# Shaping an antibody interface against an antitoxin

The starting design is an antibody Fv that sits across the helices and C-terminal tail of an MbcA/ParS/Xre antitoxin family protein from an unclassified Aliiroseovarius. All structures and outcomes here are computed predictions, none confirmed by experiment.

Target: MSNDDTKADIAEKAAILTKTALRAADQLGVCSNALGKILGVSASQISRFNAGAAVIDPRSKAGELAGLFLRAHQSLVTISGGNDGVARSWVSSPNIALGARPVDQMTTVKGLIQVVAYLDTRREPF

Starting design: VH: EVQLVESGGGLVQPGGSLRLSCAASGYIIEKSLTHWVRQAPGKGLEWVARVIPGLGTTSYNQKFKGRFTLSVDNSKNTAYLQMNSLRAEDTAVYYCARGALRWWGQGTLVTVSS VL: DIQMTQSPSSLSASVGDRVTITCRSSQSIGKFLGNSLLHWYQQKPGKAPKLLIYTASKLQSGVPSRFSGSGSGTDFTLTISSLQPEDFATYFCSQSEDYSWTFGQGTKVEIK

Predicted structure:
Amino acid sequence: MSNDDTKADIAEKAAILTKTALRAADQLGVCSNALGKILGVSASQISRFNAGAAVIDPRSKAGELAGLFLRAHQSLVTISGGNDGVARSWVSSPNIALGARPVDQMTTVKGLIQVVAYLDTRREPF
Amino acid sequence: EVQLVESGGGLVQPGGSLRLSCAASGYIIEKSLTHWVRQAPGKGLEWVARVIPGLGTTSYNQKFKGRFTLSVDNSKNTAYLQMNSLRAEDTAVYYCARGALRWWGQGTLVTVSS
Amino acid sequence: DIQMTQSPSSLSASVGDRVTITCRSSQSIGKFLGNSLLHWYQQKPGKAPKLLIYTASKLQSGVPSRFSGSGSGTDFTLTISSLQPEDFATYFCSQSEDYSWTFGQGTKVEIK
Repeated sequence: MSNDDTKADIAEKAAILTKTALRAADQLGVCSNALGKILGVSASQISRFNAGAAVIDPRSKAGELAGLFLRAHQSLVTISGGNDGVARSWVSSPNIALGARPVDQMTTVKGLIQVVAYLDTRREPF
Repeated sequence: EVQLVESGGGLVQPGGSLRLSCAASGYIIEKSLTHWVRQAPGKGLEWVARVIPGLGTTSYNQKFKGRFTLSVDNSKNTAYLQMNSLRAEDTAVYYCARGALRWWGQGTLVTVSS
Repeated sequence: DIQMTQSPSSLSASVGDRVTITCRSSQSIGKFLGNSLLHWYQQKPGKAPKLLIYTASKLQSGVPSRFSGSGSGTDFTLTISSLQPEDFATYFCSQSEDYSWTFGQGTKVEIK
């Protein structure tokens, strides 16, 4: 009970991570090209994720980047009260503190961390 | 009940160093933003530094040019502000604050004088 | 950094008066997810600041309804509709739009 159960749990976590990342990108209006840059994978790998032909390994660099991307998405959901239009508009609009559009900032590791930090400082309750 | 208690203030000579403490209770310091904000006598409020939980990134007001360092000891639920190369203009009450600056400590006075 | 300028720097008013304090930013405070990141604090002598109004117009829990905030862009206003003796204090605006989180220089309200 045993390595097979542990492997099944890991595989399910990878599938959930993949589906959740793709759904978050869709909700934020992040296109496949941008998502590939955010996760550090090719456009063809994004296509394989969408088709169910591959999953993101949670322990890979793409998995770590997906975790950060999802943290940003969860913060946006929290702050916006689930308003997808507000969240999409923010992701695509130039931001004074970031010096760029958040979607563009997220395409580098440093920029993604900066977007997560920006959102983390603003989701605390008043 | 959320409380923040600053300590470590006092009189120090110019060029000296001082470490301030912010003891937090009623919450886990690692789970919330911690800030330092100062106020010179008779003056307004000035943001000094903050640390972002989980990421470990610290942001500083550039005015201080690396003289101040914020750190956190999660095992003691305490944040610190290390202040070096102190100048007379650093004389102020130093507050720690939590989150979106809703919860504030009572402040600790730092006086930099010969 | 976004600089915040308050007006007036001080004022005197009688109990019952309507008091208005303005705060102007050097750059537009855009709406972040529907909220202008502009806040108002009250500070009494010897005490830490107390949050009154957050995101331009929302009243913090426990704050009397005579306090209100309004504004957008670069111009924001704190209004006390009927000044009370306990409102003697200094009032600060602050912005959290960029990373600097700067404060206005303060407005001292004295009751006559």

Numbering runs sequentially along each chain, and antibody residues are marked heavy or light. CDR-L1 covers a hydrophobic patch around target Ile79 and Trp90, while CDR-H2 rests on the helix carrying target Ala117. CDR-L3 meets target Arg122, CDR-H1 holds target Glu124, and both chains surround the target's terminal Phe126.

## The heavy-chain loops and target Glu124

What does heavy T57H/G99P do? Heavy Thr57 has no lasting contact, and heavy Gly99 grazes target Glu124.

Result: The modelled interface deteriorates. The mutant cannot be placed reliably, so contacts offer no explanation.

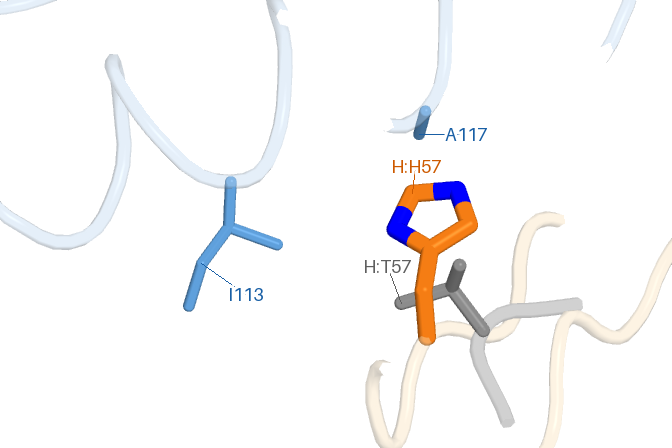
Heavy T57H near target Ile113 and Ala117, with the old side chain gray, the new one orange and target residues blue. These views use one predicted model apiece and draw its polar contacts as dashes; the discussion ignores those that don't recur across predictions.

How does heavy S32D/L33N with light G30K/K58R fare? Heavy Ser32 and the heavy Leu33 backbone hydrogen-bond to target Glu124, and the leucine also touches target Thr121. Neither light residue has a steady partner.

Result: It comes out far behind in the prediction, with no dependable placement and no way to apportion blame.

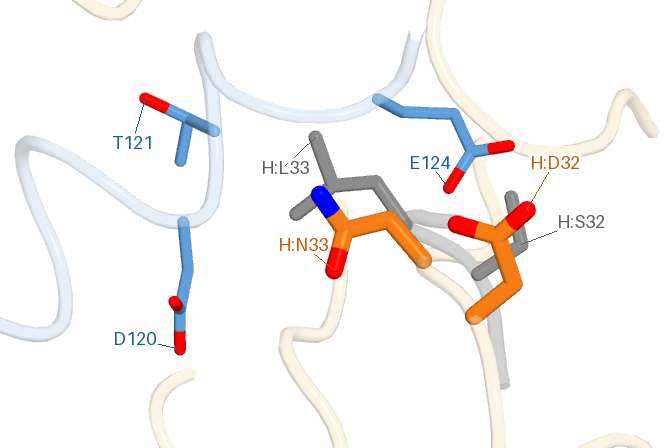
Heavy S32D/L33N beside target Asp120, Thr121 and Glu124.

What about heavy S32D alone, replacing the serine bonded to target Glu124?

Result: This mutation is predicted to weaken binding greatly. The pose is uncertain, but in this setting aspartate probably trades a hydrogen bond for repulsion between like charges.

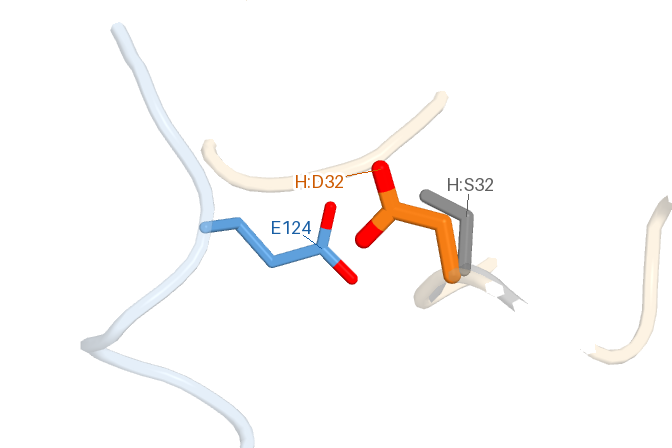
Heavy S32D, laid onto the earlier pose, near target Glu124.

## The light-chain loops and target Arg122

What follows from heavy L33Q/G54S with light F32I/L37Y? Heavy Leu33 touches target Thr121 and Glu124, and heavy Gly54 has no steady partner. Light Phe32 lies in the hydrophobic patch, and light Leu37 leans on target Arg122.

Result: The modelled interface improves greatly, making this the running best. Heavy Gln33 hydrogen-bonds to target Thr121 and the Asp120 backbone, and heavy Ser54 to target Arg71. Light Tyr37 spans target Arg122 and Phe126, while light Ile32 retains only target Tyr118. The added hydrogen bonds may help, though no mutation is isolated here.

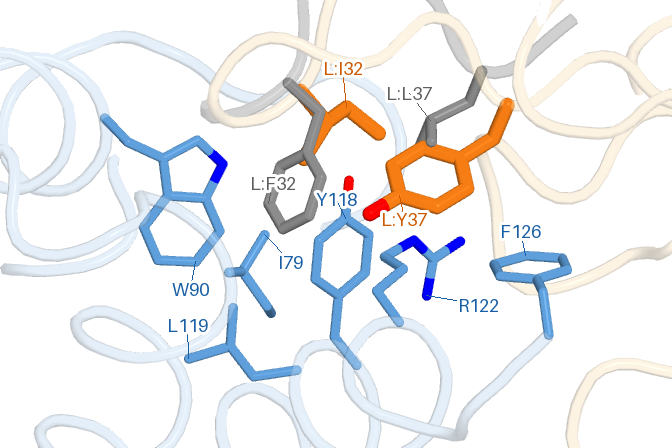
Light F32I/L37Y among target Ile79, Trp90, Tyr118, Arg122 and Phe126.

Light Tyr99 rests against target Ala97, Leu98 and Tyr118 and bonds to the target Gln114 backbone. What does light Y99E do?

Result: The mutant is a better predicted binder and is carried forward. Light Glu99 forms a salt bridge with target Arg122, which apparently outweighs the tyrosine's lost contacts.

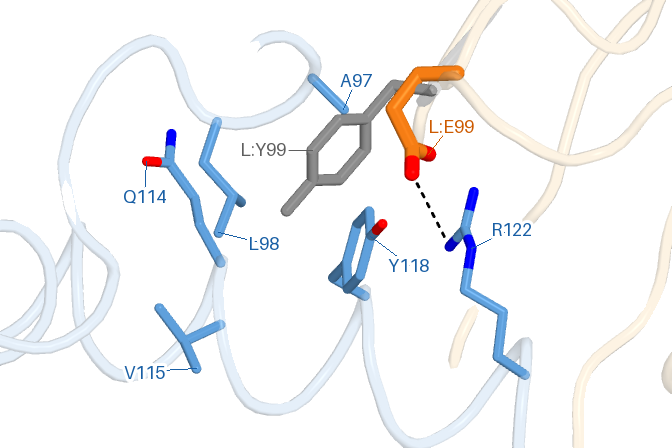
Light Y99E with target Ala97, Gln114, Tyr118 and Arg122.

How does heavy S32G/Q33S with light Y37Q/Y54H compare? Heavy Ser32 now only brushes target Glu124, and heavy Gln33 bonds to target Thr121. Light Tyr37 holds target Arg122, and light Tyr54 touches target Phe126.

Result: The prediction is about level, so the running best stays. Heavy Ser33 and heavy Arg98 engage target Glu124, perhaps offsetting a looser hold on target Arg122.

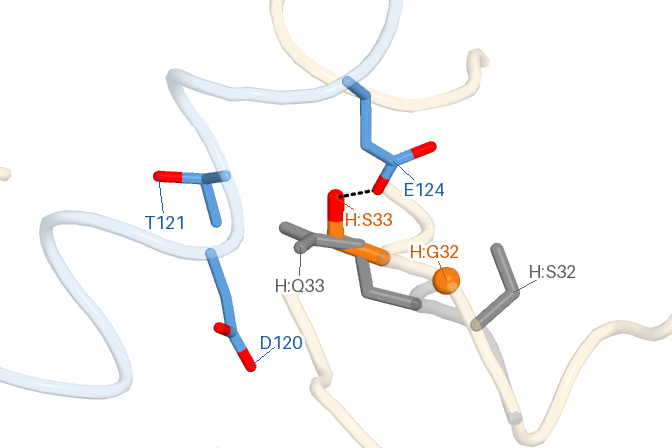
Heavy S32G/Q33S near target Asp120, Thr121 and Glu124.

What happens with heavy T57H and light G34P/Y54L/E97S? Heavy Thr57 skims target Ile113 and Ala117, and light Gly34 skims target Val86. Light Tyr54 contacts target Phe126, and the light Glu97 backbone bonds to target Arg122.

Result: The mutant is far inferior by the score. The pose shifts, and target Phe126 loses contact with light position 54, heavy Ala100 and heavy Arg102. Releasing that ring is a plausible cause.

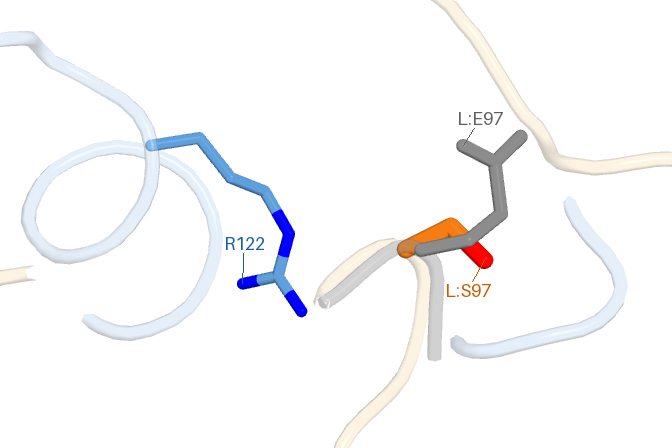
Light E97S beside target Arg122.

## Around target Arg71, Ala117 and Thr121

Heavy Ser54 hydrogen-bonds to target Arg71. What is the effect of heavy S54I?

Result: It is predicted to weaken binding. Isoleucine's side chain cannot accept a hydrogen bond, and heavy Leu55 also loses target Arg71, suggesting that the small hydroxyl anchors this corner.

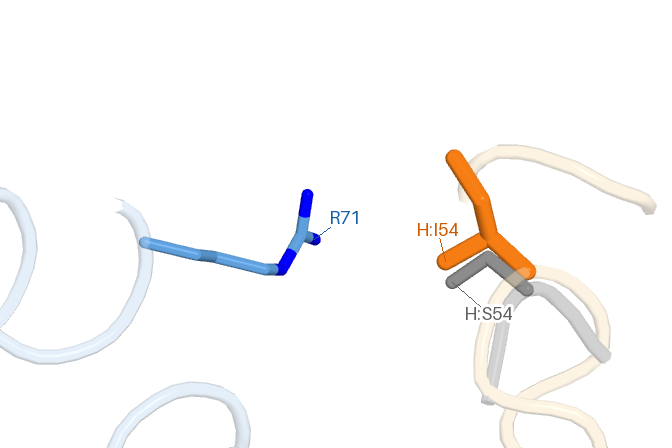
Heavy S54I beside target Arg71.

What about heavy A100L with light W101M? The alanine touches target Phe126, and the tryptophan target Thr121.

Result: This is a poorer predicted binder. Heavy Leu100 reaches both target residues, but light Met101 disengages and the light Glu99 salt bridge disappears. Those losses may outweigh the added packing.

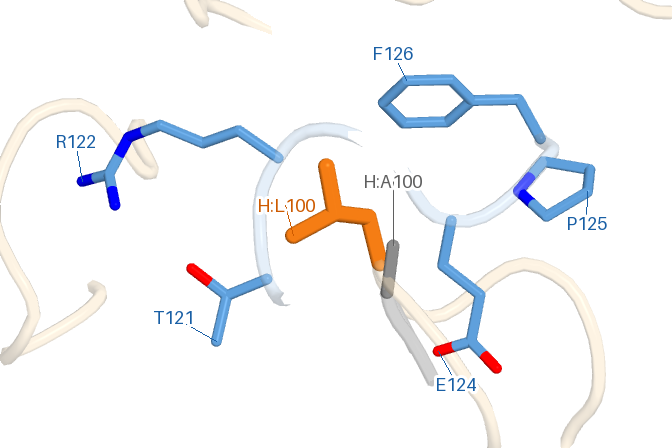
Heavy A100L near target Thr121, Arg122 and Phe126.

How does heavy L55Q with light Y37D fare? Heavy Leu55 lies against target Arg71, Val116 and Ala117, while light Tyr37 covers target Arg122 and bonds to its backbone.

Result: The modelled interface deteriorates sharply, and no trustworthy pose emerges. Both mutations remove nonpolar surface, which may be the cost.

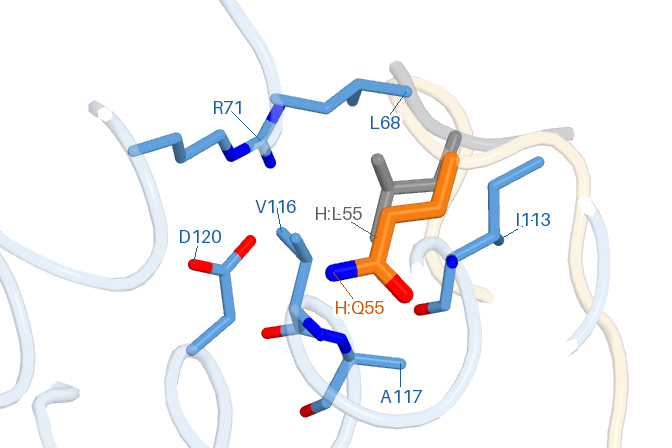
Heavy L55Q, laid onto the earlier pose, near target Arg71, Val116 and Ala117.

What does heavy S32D/T57S do? Heavy Ser32 only grazes target Glu124, as heavy Thr57 does target Ile113 and Ala117.

Result: It comes out ahead in the prediction and becomes the running best. Heavy Asp32 has no steady contact and heavy Ser57 merely brushes target Ala117, so their contacts explain little. Elsewhere, light Asn35 bonds to the target Ile79 backbone, and heavy Gln33 shifts its bond from target Thr121 to the Asp120 backbone. Aspartate may be tolerated now because this position no longer bonds to target Glu124.

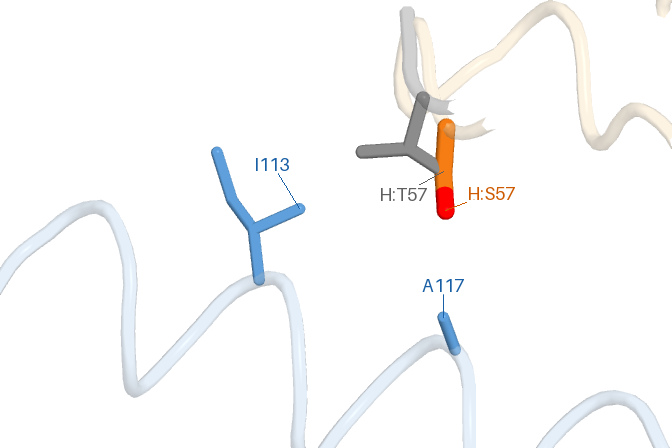
Heavy T57S near target Ile113 and Ala117.

Heavy Gln33 bonds to the target Asp120 backbone, and light His39 touches target Phe126. What follows from heavy Q33Y with light H39W?

Result: The pair is predicted to weaken binding greatly. Heavy Tyr33 bonds to the target Thr121 backbone instead, and light Trp39 still meets target Phe126. The larger rings may fit poorly, but the contacts do not explain the drop.

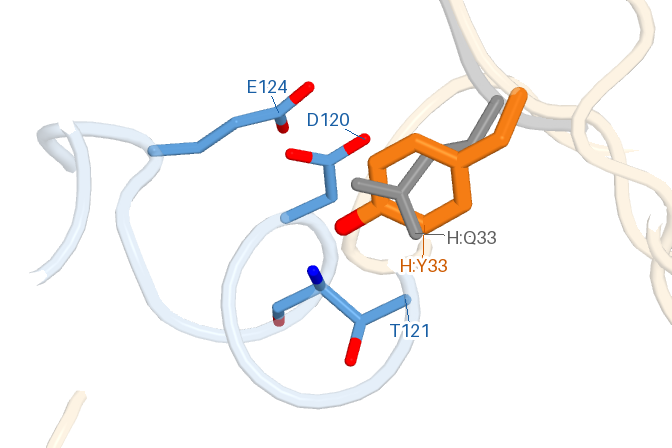
Heavy Q33Y with target Asp120, Thr121 and Glu124.

How does heavy S54T/L55G with light Y37W/E97Y compare? The old heavy residues both engage target Arg71, and the light ones target Arg122.

Result: It falls far behind in the prediction. Heavy Thr54 turns to target Asp120 and its helix, and heavy Gly55 loses contact. Both light positions retain target Arg122, so the missing leucine and released target Arg71 are likelier causes.

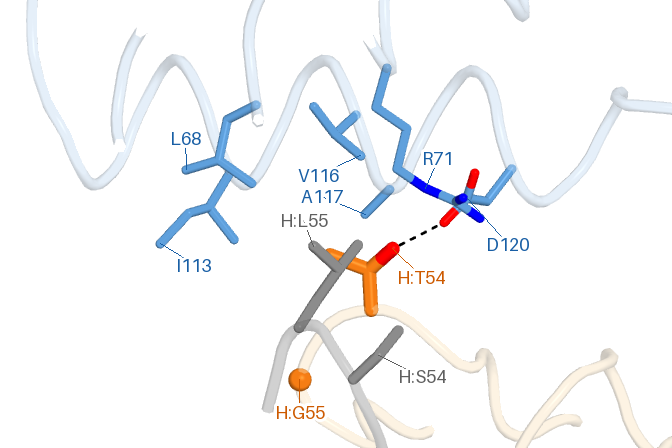
Heavy S54T/L55G near target Arg71, Val116, Ala117 and Asp120.

What about heavy D32I/R50N/L55S with light G34P? Heavy Leu55 nestles against target Arg71, Val116 and Ala117, while the other old residues touch the target faintly at most.

Result: This is a much poorer predicted binder, without a settled pose. Removing the leucine is again suspect, though any of the mutations could contribute.

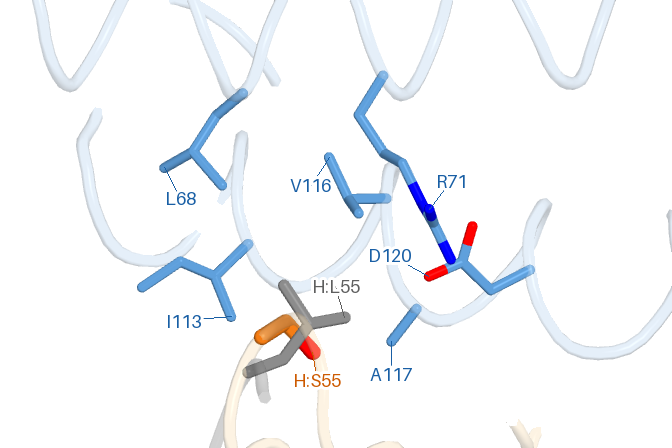
Heavy L55S near target Arg71, Val116 and Ala117.

## The hydrophobic patch and the target's tail

What happens with heavy L55Y/S57E and light L33P/N35K? Heavy Leu55 keeps the same partners, and heavy Ser57 skims target Ala117. Light Leu33 contacts target Leu76, Ile79, Ser80, Val86 and Trp90, and light Asn35 bonds to the target Ile79 backbone.

Result: The modelled interface deteriorates greatly. Heavy Tyr55 bonds to target Arg71 and Asp120, but heavy Ser54 loses its bond and light Pro33 nearly leaves the patch. That lost hydrophobic packing probably contributes.

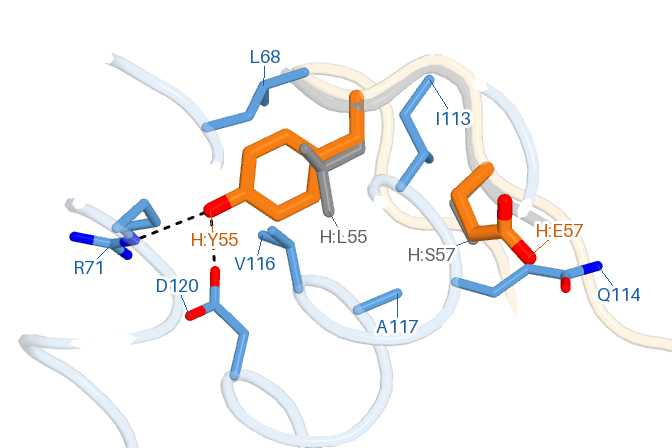
Heavy L55Y/S57E with target Arg71, Ile113, Ala117 and Asp120.

What does heavy R102G with light E97Q do? Heavy Arg102 lies against target Phe126, and the light Glu97 backbone bonds to target Arg122.

Result: The mutant is superior by the score and is kept. Heavy Gly102 bonds backbone to backbone with target Phe126, and light Gln97 preserves its bond. Light Tyr54 gains a bond to target Glu124, and light Thr55 touches target Phe126. Removing the long side chain may let the tail settle, though neither mutation is tested alone.

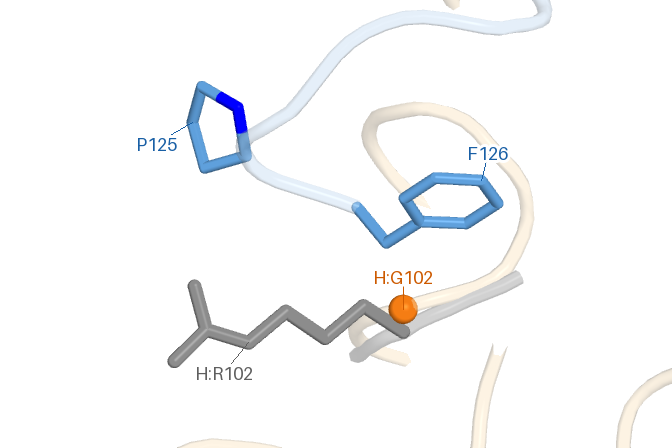
Heavy R102G beside target Pro125 and Phe126.

## What the target wants

That last mutant is the overall best, a far better predicted binder than the start, with a confidently modelled interface. It carries heavy S32D/L33Q/G54S/T57S/R102G and light F32I/L37Y/E97Q/Y99E.

Final design: VH: EVQLVESGGGLVQPGGSLRLSCAASGYIIEKDQTHWVRQAPGKGLEWVARVIPSLGSTSYNQKFKGRFTLSVDNSKNTAYLQMNSLRAEDTAVYYCARGALGWWGQGTLVTVSS VL: DIQMTQSPSSLSASVGDRVTITCRSSQSIGKILGNSYLHWYQQKPGKAPKLLIYTASKLQSGVPSRFSGSGSGTDFTLTISSLQPEDFATYFCSQSQDESWTFGQGTKVEIK

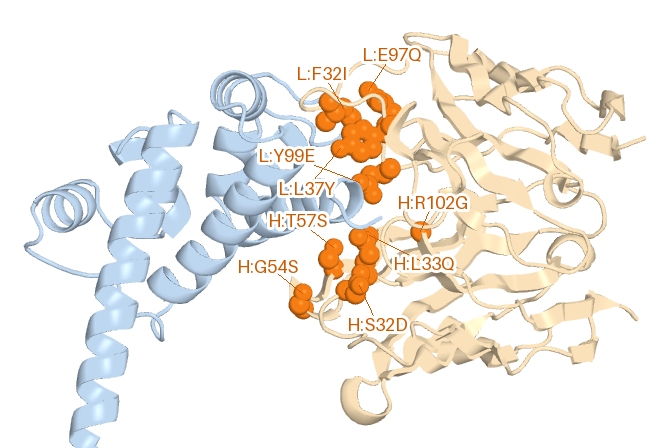
The final complex, with the target pale blue, the binder pale orange and side chains that differ from the start as orange spheres.

The predictions favor leucine at heavy 55 against target Val116 and Ala117, and at light 33 in the hydrophobic patch, although neither is varied alone. They favor polar partners nearby: serine at heavy 54 for target Arg71, a hydrogen-bonding side chain such as glutamine at heavy 33, and glutamate at light 99 for target Arg122. Target Phe126 is best enclosed by rings at light 37, 39 and 54, with small residues at heavy 100 and 102 offering backbone bonds.

They argue against a hydrophobic side chain at heavy 54, combinations that remove either leucine or uncover target Phe126, bulky rings at heavy 33 and light 39 together, and an acid in place of a residue that hydrogen-bonds to target Glu124.